Biochemist: Which surface does this nanobody cover on its target, an archaeal Lrp/AsnC family transcriptional regulator?

The target sequence: MAFEDLTEFETRLFEWIRQSDFEEVPWKAARAAKAFKVSVEEVNEALAALTSKIPHNIYVHYEDGAIRISAER

The starting nanobody: QVQLVESGGGLVQAGGSLRLSCAASGFTPSNQYMAWFRRAPGKEREFVAAILLAIDKTFYTDSVKGRFTISRDHAKNTVSLQMNSLRPEDTAVYYCATFDDETDKEYWGQGTRVTVSA

This is the structural model for those sequences.
């Protein structure tokens, strides 16, 4: 799987995560949904796609009671 | 509205196994994760395991890694905690919990008691 396999929204979400500080701030799908004017379900589906298609470029961990996500090219 | 009901607690000897279940209703896509916490007598509630619902990624506190397994049944909205190689220090009331990231509300079950005898 590669970056060329991302949909337009998946690409936008990846870049939004990469530019954000979700390692320091808990991940909330609702925040992304508001930013992109999409449903939380659409955000969750896109996150799942990112972790499947580009697993080495998305980092998800659990710390201090919260999910934290970062992204890197 | 989210409702969580734990089951499967009981008395078990050290080295034994027990499977906890958390039946959930009222979930929406905004429910970020399902987690198990536990509270031993005289101690604060501590994190045990979690699963991020969007991608089914699992997380464990160090003391249970390799012994406990969290899993999810997508069709039934049920999360389970398989507990193997139980130790007396695993004795606690176990709670399942979730968090709705649209409302910032936490939802907790009533707890199920696990007692591990030496």
């Amino acid at each position: 799987m590669a970056f060329e396999d991302l949909t337009e929204f998946e690409t936008r979400l990846f870049e939004w995560i990469r530019q954000s500080d979700f390692e320091e701030v808990p991940w909330k799908a609702a925040r992304a949904a508001k930013a992109f004017k999409v449903s939380v379900e659409e955000v969750n589906e896109a996150l799942a796609a990112l972790t499947s298609k580009i697993p080495h470029n998305i980092y998800v961990h659990y710390e201090d009671g919260a999910i934290r996500i970062s992204a890197e090219r | 509205q989210v409702q969580l009901v734990e089951s499967g607690g009981g008395l078990v000897q050290a080295g034994g196994s027990l499977r906890l279940s958390c039946a959930a209703s009222g979930f929406t896509p905004s429910n970020q994760y399902m987690a198990w916490f536990r509270r031993a007598p005289g101690k604060e509630r501590e994190f045990v395991a979690a699963i991020l619902l969007a991608i089914d990624k699992t997380f464990y506190t160090d003391s249970v890694k390799g012994r406990f397994t969290i899993s999810r049944d997508h069709a039934k909205n049920t999360v389970s905690l398989q507990m193997n190689s139980l130790r007396p220090e695993d004795t606690a009331v176990y709670y399942c919990a979730t968090f709705d990231d649209e409302t910032d509300k936490e939802y907790w079950g009533q707890g199920t008691r696990v007692t591990v005898s030496a």

Structural biologist: It covers the target's helix face from Asn44 to Thr51, strand residues Val60, His61, Tyr62 and Ile67, and a loop around Lys28. Every structure and outcome here is computed, with nothing measured. Numbering runs sequentially along each chain, without an antibody scheme.

Biochemist: Does P29G+A54R+F99L+D101N in the binder cost us any binding?

Structural biologist: Yes, the predicted loss is large. Binder Pro29 originally touches target Val40 and Glu41, while Ala54 meets target Asn44, Phe99 meets target Lys28, and Asp101 hydrogen-bonds to the target backbone at Ala29 and Ala30. The variant has no reliable placement, and no single swap can be blamed.

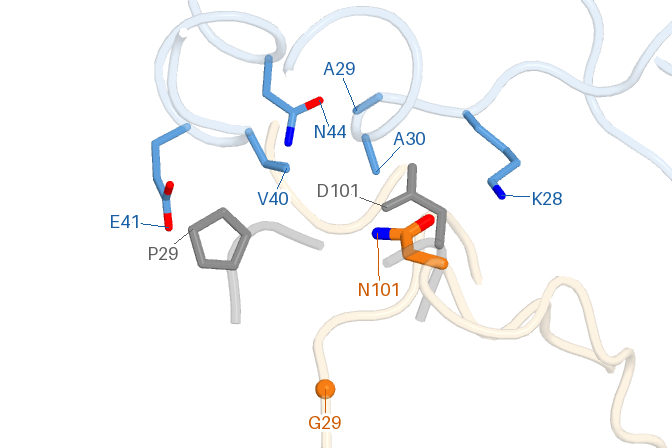
D101N and P29G near target Lys28, Ala30, Val40 and Asn44, with old side chains gray, new ones orange and target residues blue. Each close-up shows one of several predicted models, with close polar atoms joined by dashes; only those that persist from model to model count as bonds in the text.

Biochemist: Verdict on K57Y?

Structural biologist: Strongly beneficial in the prediction, so it becomes the current lead. In CDR2, Lys57 touches only target Val60, whereas tyrosine reaches Thr51 too. A broad ring probably suits this uncharged patch between helix and strand better than a flexible, charged chain. Elsewhere, binder Phe37 gains target Tyr62 and binder Ile55 gains target Asn44, while binder Pro29 loses its contacts.

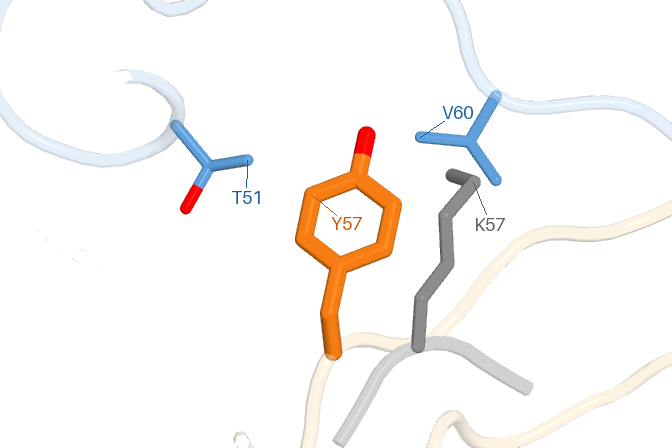
K57Y beside target Thr51 and Val60.

Biochemist: How does N31L+Q32I+Y57N+F99Y stack up against the current lead?

Structural biologist: Far behind on predicted binding, with no dependable pose. Binder Asn31, Gln32 and Phe99 make little or no contact in the lead, so I suspect the loss of the ring against target Thr51 and Val60, though this trial doesn't isolate it.

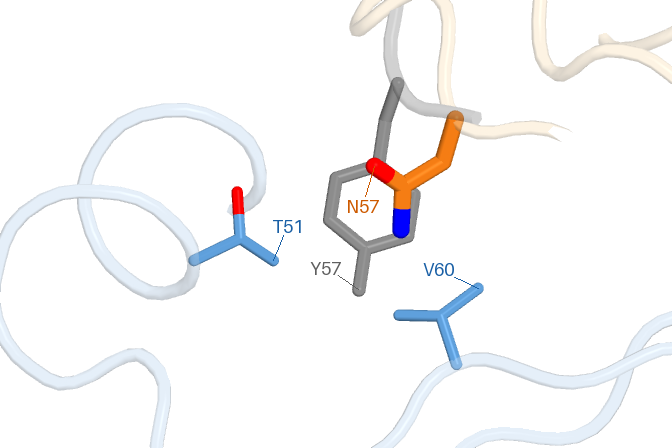
Y57N with target Thr51 and Val60.

Biochemist: In what direction, if any, would Q32N+A54S+Y57I+T103I move binding?

Structural biologist: Sharply downward, the model says. The swaps alter binder Ala54, beside target Asn44, and binder Tyr57, over target Thr51 and Val60. The variant's position is too uncertain to describe new contacts.

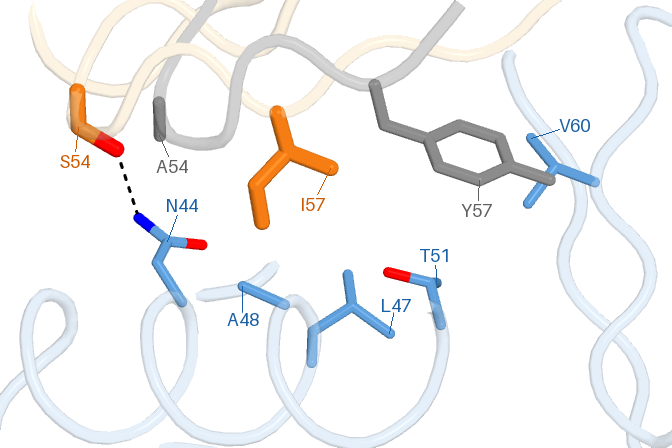
Y57I and A54S near target Asn44, Thr51 and Val60.

Biochemist: Assess whether I55L damages binding.

Structural biologist: It does; predicted binding suffers badly. Binder Ile55 rests against Asn44, Leu47 and Ala48 on the target helix, and with leucine no convincing complex emerges. The two are similarly greasy but branch at different carbons, which suggests that shape matters here.

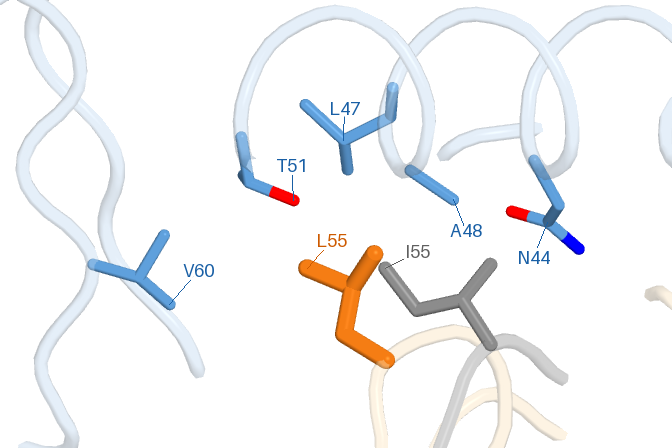
I55L beside target Asn44, Leu47 and Ala48.

Biochemist: Does Y33F+A54F+Y57F+F59P cost us anything?

Structural biologist: Yes, a great deal of predicted binding. The binder shifts: its Phe57 meets target Val60 and His61 but misses Thr51, and its Pro59 touches only target Tyr62, where Phe59 covers Val60, His61 and Ile67. Proline may also distort the binder's strand. Binder Phe33 adds target Tyr62 and binder Pro29 recovers its contacts, apparently without compensating.

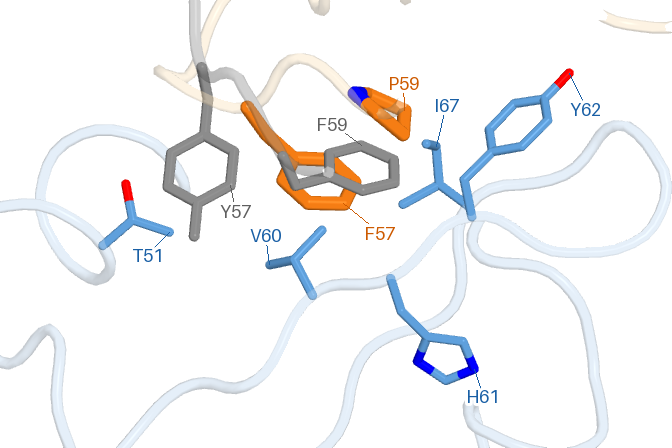
Y57F and F59P with target Thr51, Val60, His61, Tyr62 and Ile67.

Biochemist: Your verdict on Y33R+Y57N+F59Y+D101E?

Structural biologist: Heavily detrimental as modelled, and without a trustworthy pose. Binder Tyr33, Tyr57 and Phe59 together cover target Val60 and Ile67. Putting charged arginine and small, polar asparagine against those hydrophobic residues is plausibly a poor match.

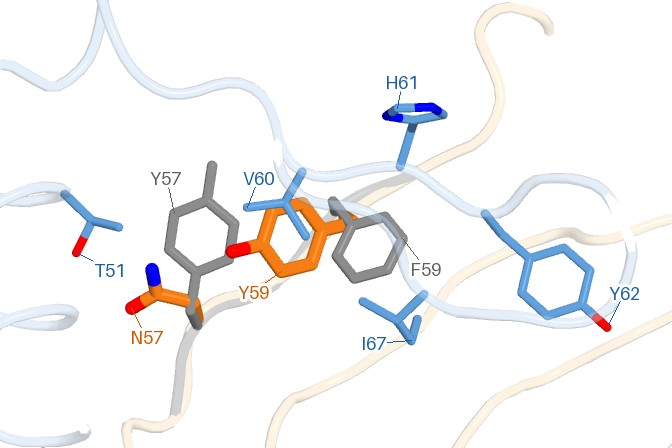
F59Y and Y57N, laid onto the earlier design's pose, near target Thr51, Val60, His61 and Ile67.

Biochemist: How does Y33V compare with the current lead?

Structural biologist: It is predicted to fall far behind. Valine in CDR1 still touches target Ile67, as tyrosine does, and binder Phe59 even gains target Tyr62. The contacts don't explain the drop; perhaps the ring's bulk supports the neighbouring loops.

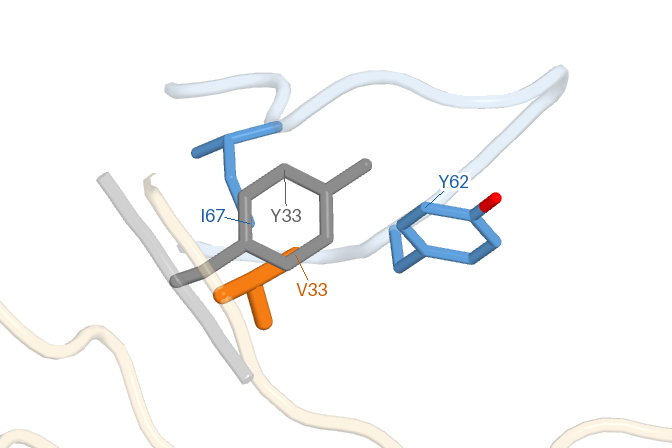
Y33V beside target Tyr62 and Ile67.

Biochemist: Which way, if any, would N31Y+Q32N+Y57I+T103I move binding?

Structural biologist: Steeply downward in the prediction, leaving the binder's placement unresolved. Of the replaced residues, only Tyr57 has substantial contacts, with target Thr51 and Val60. That makes it the likeliest cause, without clearing the others.

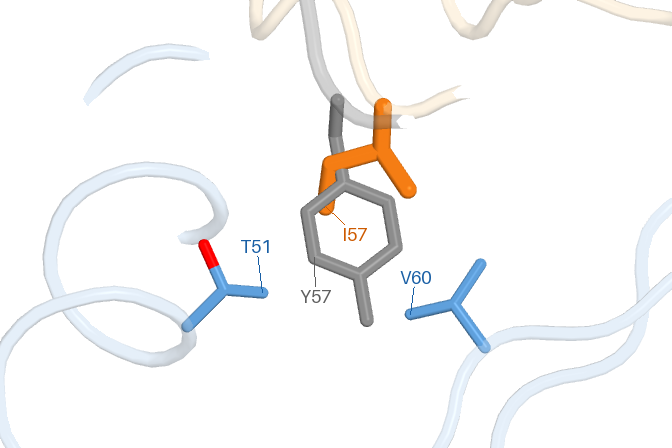
Y57I near target Thr51 and Val60.

Biochemist: Assess whether Y33T+Y57V+F59I+D101E harms binding.

Structural biologist: It does; computed binding suffers. Binder positions 33 and 59 both let go of target Ile67, which may be the cost. Binder Val57 keeps target Thr51 and Val60, Ile59 picks up target Tyr62, and Glu101 adds a hydrogen bond to the backbone of target Ala29.

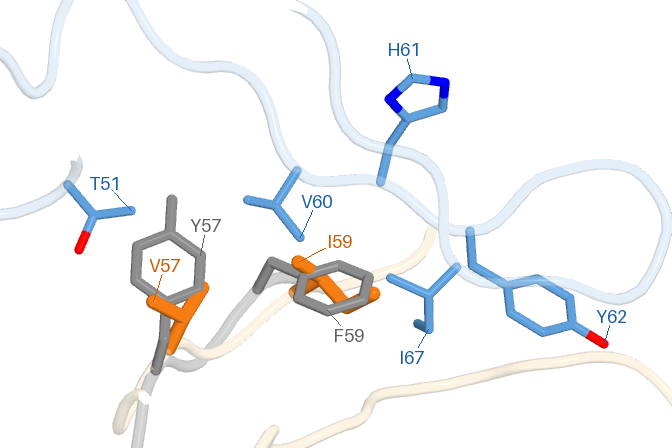
F59I and Y57V with target Thr51, Val60, Tyr62 and Ile67.

Biochemist: Does Y57I alone cost us binding?

Structural biologist: Yes, a large loss is predicted. Isoleucine keeps target Thr51 but loses Val60. With the swap isolated, we can infer that the way tyrosine spans both matters.

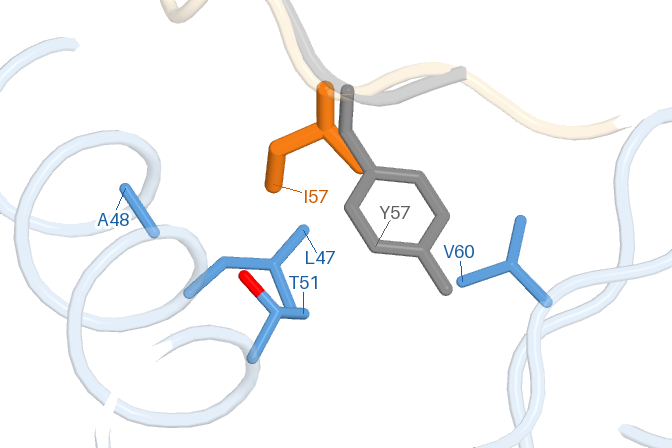
Y57I among target Leu47, Ala48, Thr51 and Val60.

Biochemist: Verdict on A54Y?

Structural biologist: Detrimental, by the prediction. Tyrosine touches only target Asn44, just as alanine does, while binder Phe59 gains target Tyr62. The added bulk finds no new partner, but the contacts give no clear reason for the decline.

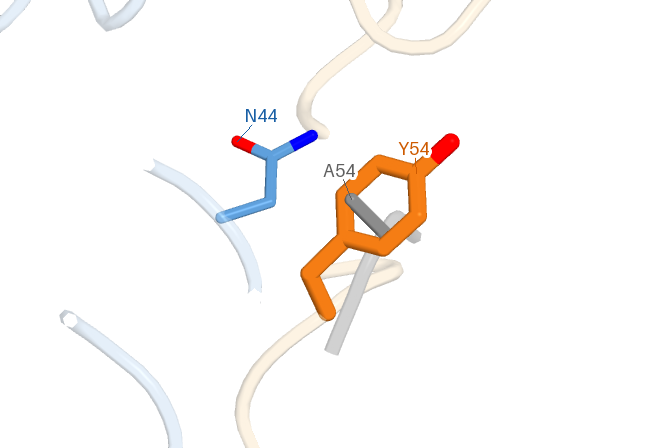
A54Y beside target Asn44.

Biochemist: Where does Y33F+A54G+Y57M+F59G stand against the current lead?

Structural biologist: Behind it on modelled binding. In a shifted pose, binder Met57 nestles among target Leu47, Thr51, Ile58, Tyr59, Val60 and Ile69, and binder Thr58 forms a backbone hydrogen bond with target Val60. However, Gly54 gives up target Asn44, and Gly59 merely grazes target Val60. Those losses, or glycine's flexibility, may outweigh the gains.

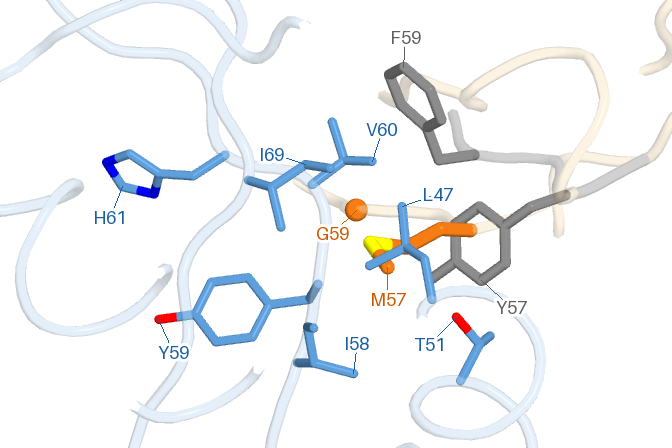
Y57M and F59G among target Leu47, Thr51, Val60, His61 and Ile69.

Biochemist: In what direction, if any, does Y57L take binding?

Structural biologist: Far downward, according to the model. Tyrosine's contacts with target Thr51 and Val60 give way to no credible pose. As with isoleucine, hydrophobicity alone seems insufficient.

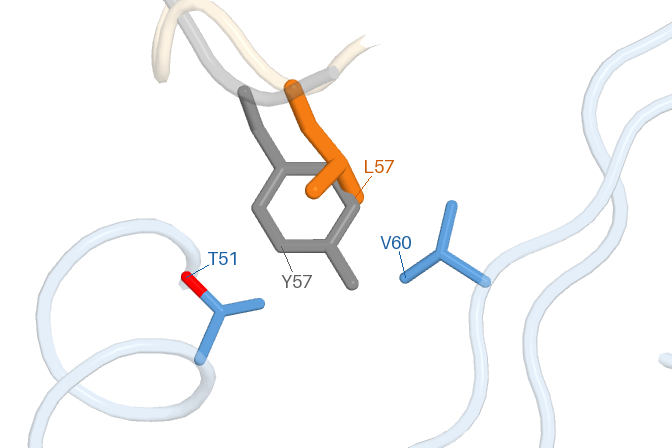
Y57L with target Thr51 and Val60.

Biochemist: Assess whether L52I+I55H+Y57N+F59H damages binding.

Structural biologist: It does, severely, in the prediction. These CDR2 residues cover both the target's helix and its strands, with binder Leu52 against target Ile67. Histidine and asparagine probably make that face too polar, although the variant cannot be placed well enough to tell.

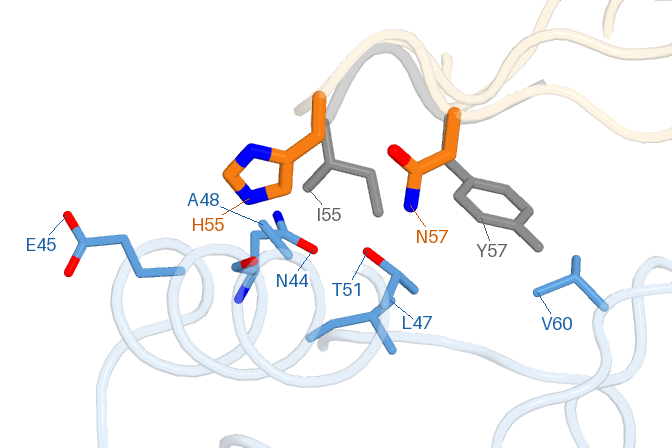
I55H and Y57N, laid onto the earlier design's pose, near target Asn44, Leu47, Ala48, Thr51 and Val60.

Biochemist: Does F99R cost us anything?

Structural biologist: No, predicted binding roughly holds, and the current lead stays. Phe99 in CDR3 has no lasting contact to lose. Arginine hydrogen-bonds to the backbone of target Gly65, and binder Phe59 gains target Tyr62. The new bond may only repay the cost of displacing water.

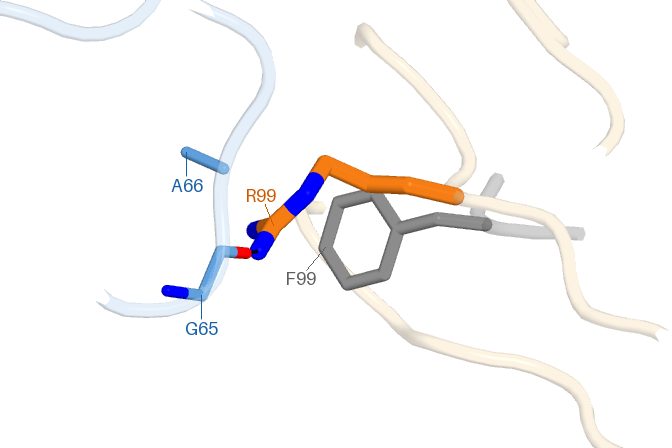
F99R beside target Gly65 and Ala66.

Biochemist: Verdict on Q32F+I55F+F59L+E106L?

Structural biologist: Beneficial as predicted, and it becomes the current lead. Binder Gln32 only brushes target Trp27 and Lys28, whereas Phe32 settles against target Trp27 and Ile67. Binder Phe55 keeps target Leu47 and Ala48 but drops Asn44, Leu59 retains target Val60, His61 and Ile67, and position 106 still has no steady contact. Wider hydrophobic coverage from Phe32 is a plausible reason, but the swaps can only be credited together.

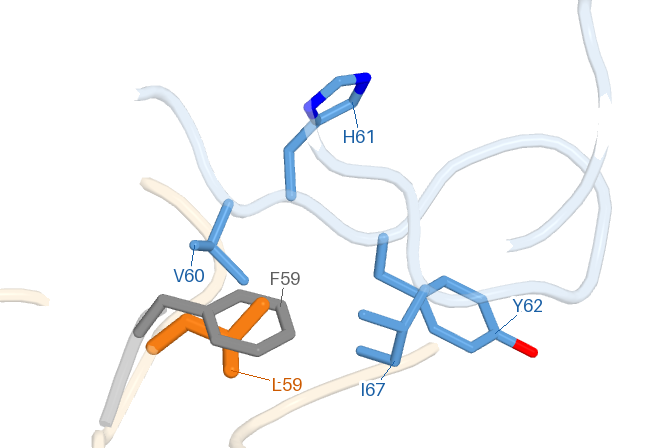
F59L with target Val60, His61, Tyr62 and Ile67.

Biochemist: Which design comes out best overall?

Structural biologist: The one carrying Q32F+I55F+K57Y+F59L+E106L, which is expected to bind far better than the start and has a confidently modelled interface.

Its sequence: QVQLVESGGGLVQAGGSLRLSCAASGFTPSNFYMAWFRRAPGKEREFVAAILLAFDYTLYTDSVKGRFTISRDHAKNTVSLQMNSLRPEDTAVYYCATFDDETDKLYWGQGTRVTVSA

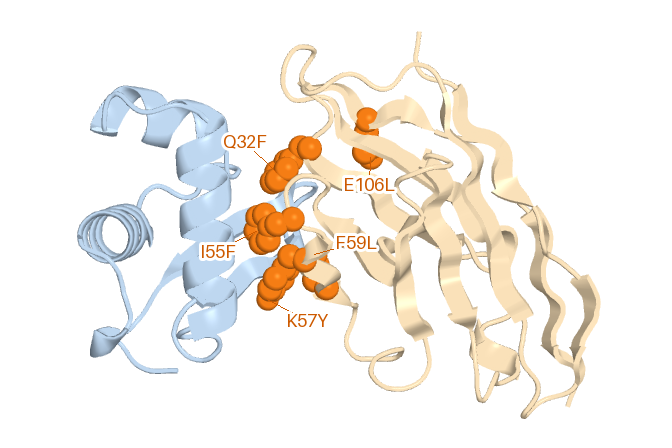
The whole final complex, with the target pale blue, the binder pale orange and side chains that differ from the start as orange spheres.

Biochemist: So what does this target want from a binder?

Structural biologist: The predictions favor a closely fitted, ring-rich hydrophobic face. The clearest case is binder Tyr57 spanning target Thr51 and Val60, supported by binder Tyr33 on target Ile67. They favor small alanine at binder position 54 and, as a set, Phe32 against target Trp27, Phe55 against the target helix and Leu59 across its strands. Framework Phe37 and Phe47 meet target Tyr62, while binder Asp101 and Asp104 hold target Lys28 through a backbone hydrogen bond and a salt bridge, respectively.

In the binder, the predictions argue against isoleucine or leucine at 57, valine at 33, tyrosine at 54, leucine at 55, and combinations that make the CDR2 face polar or put proline or glycine at 59.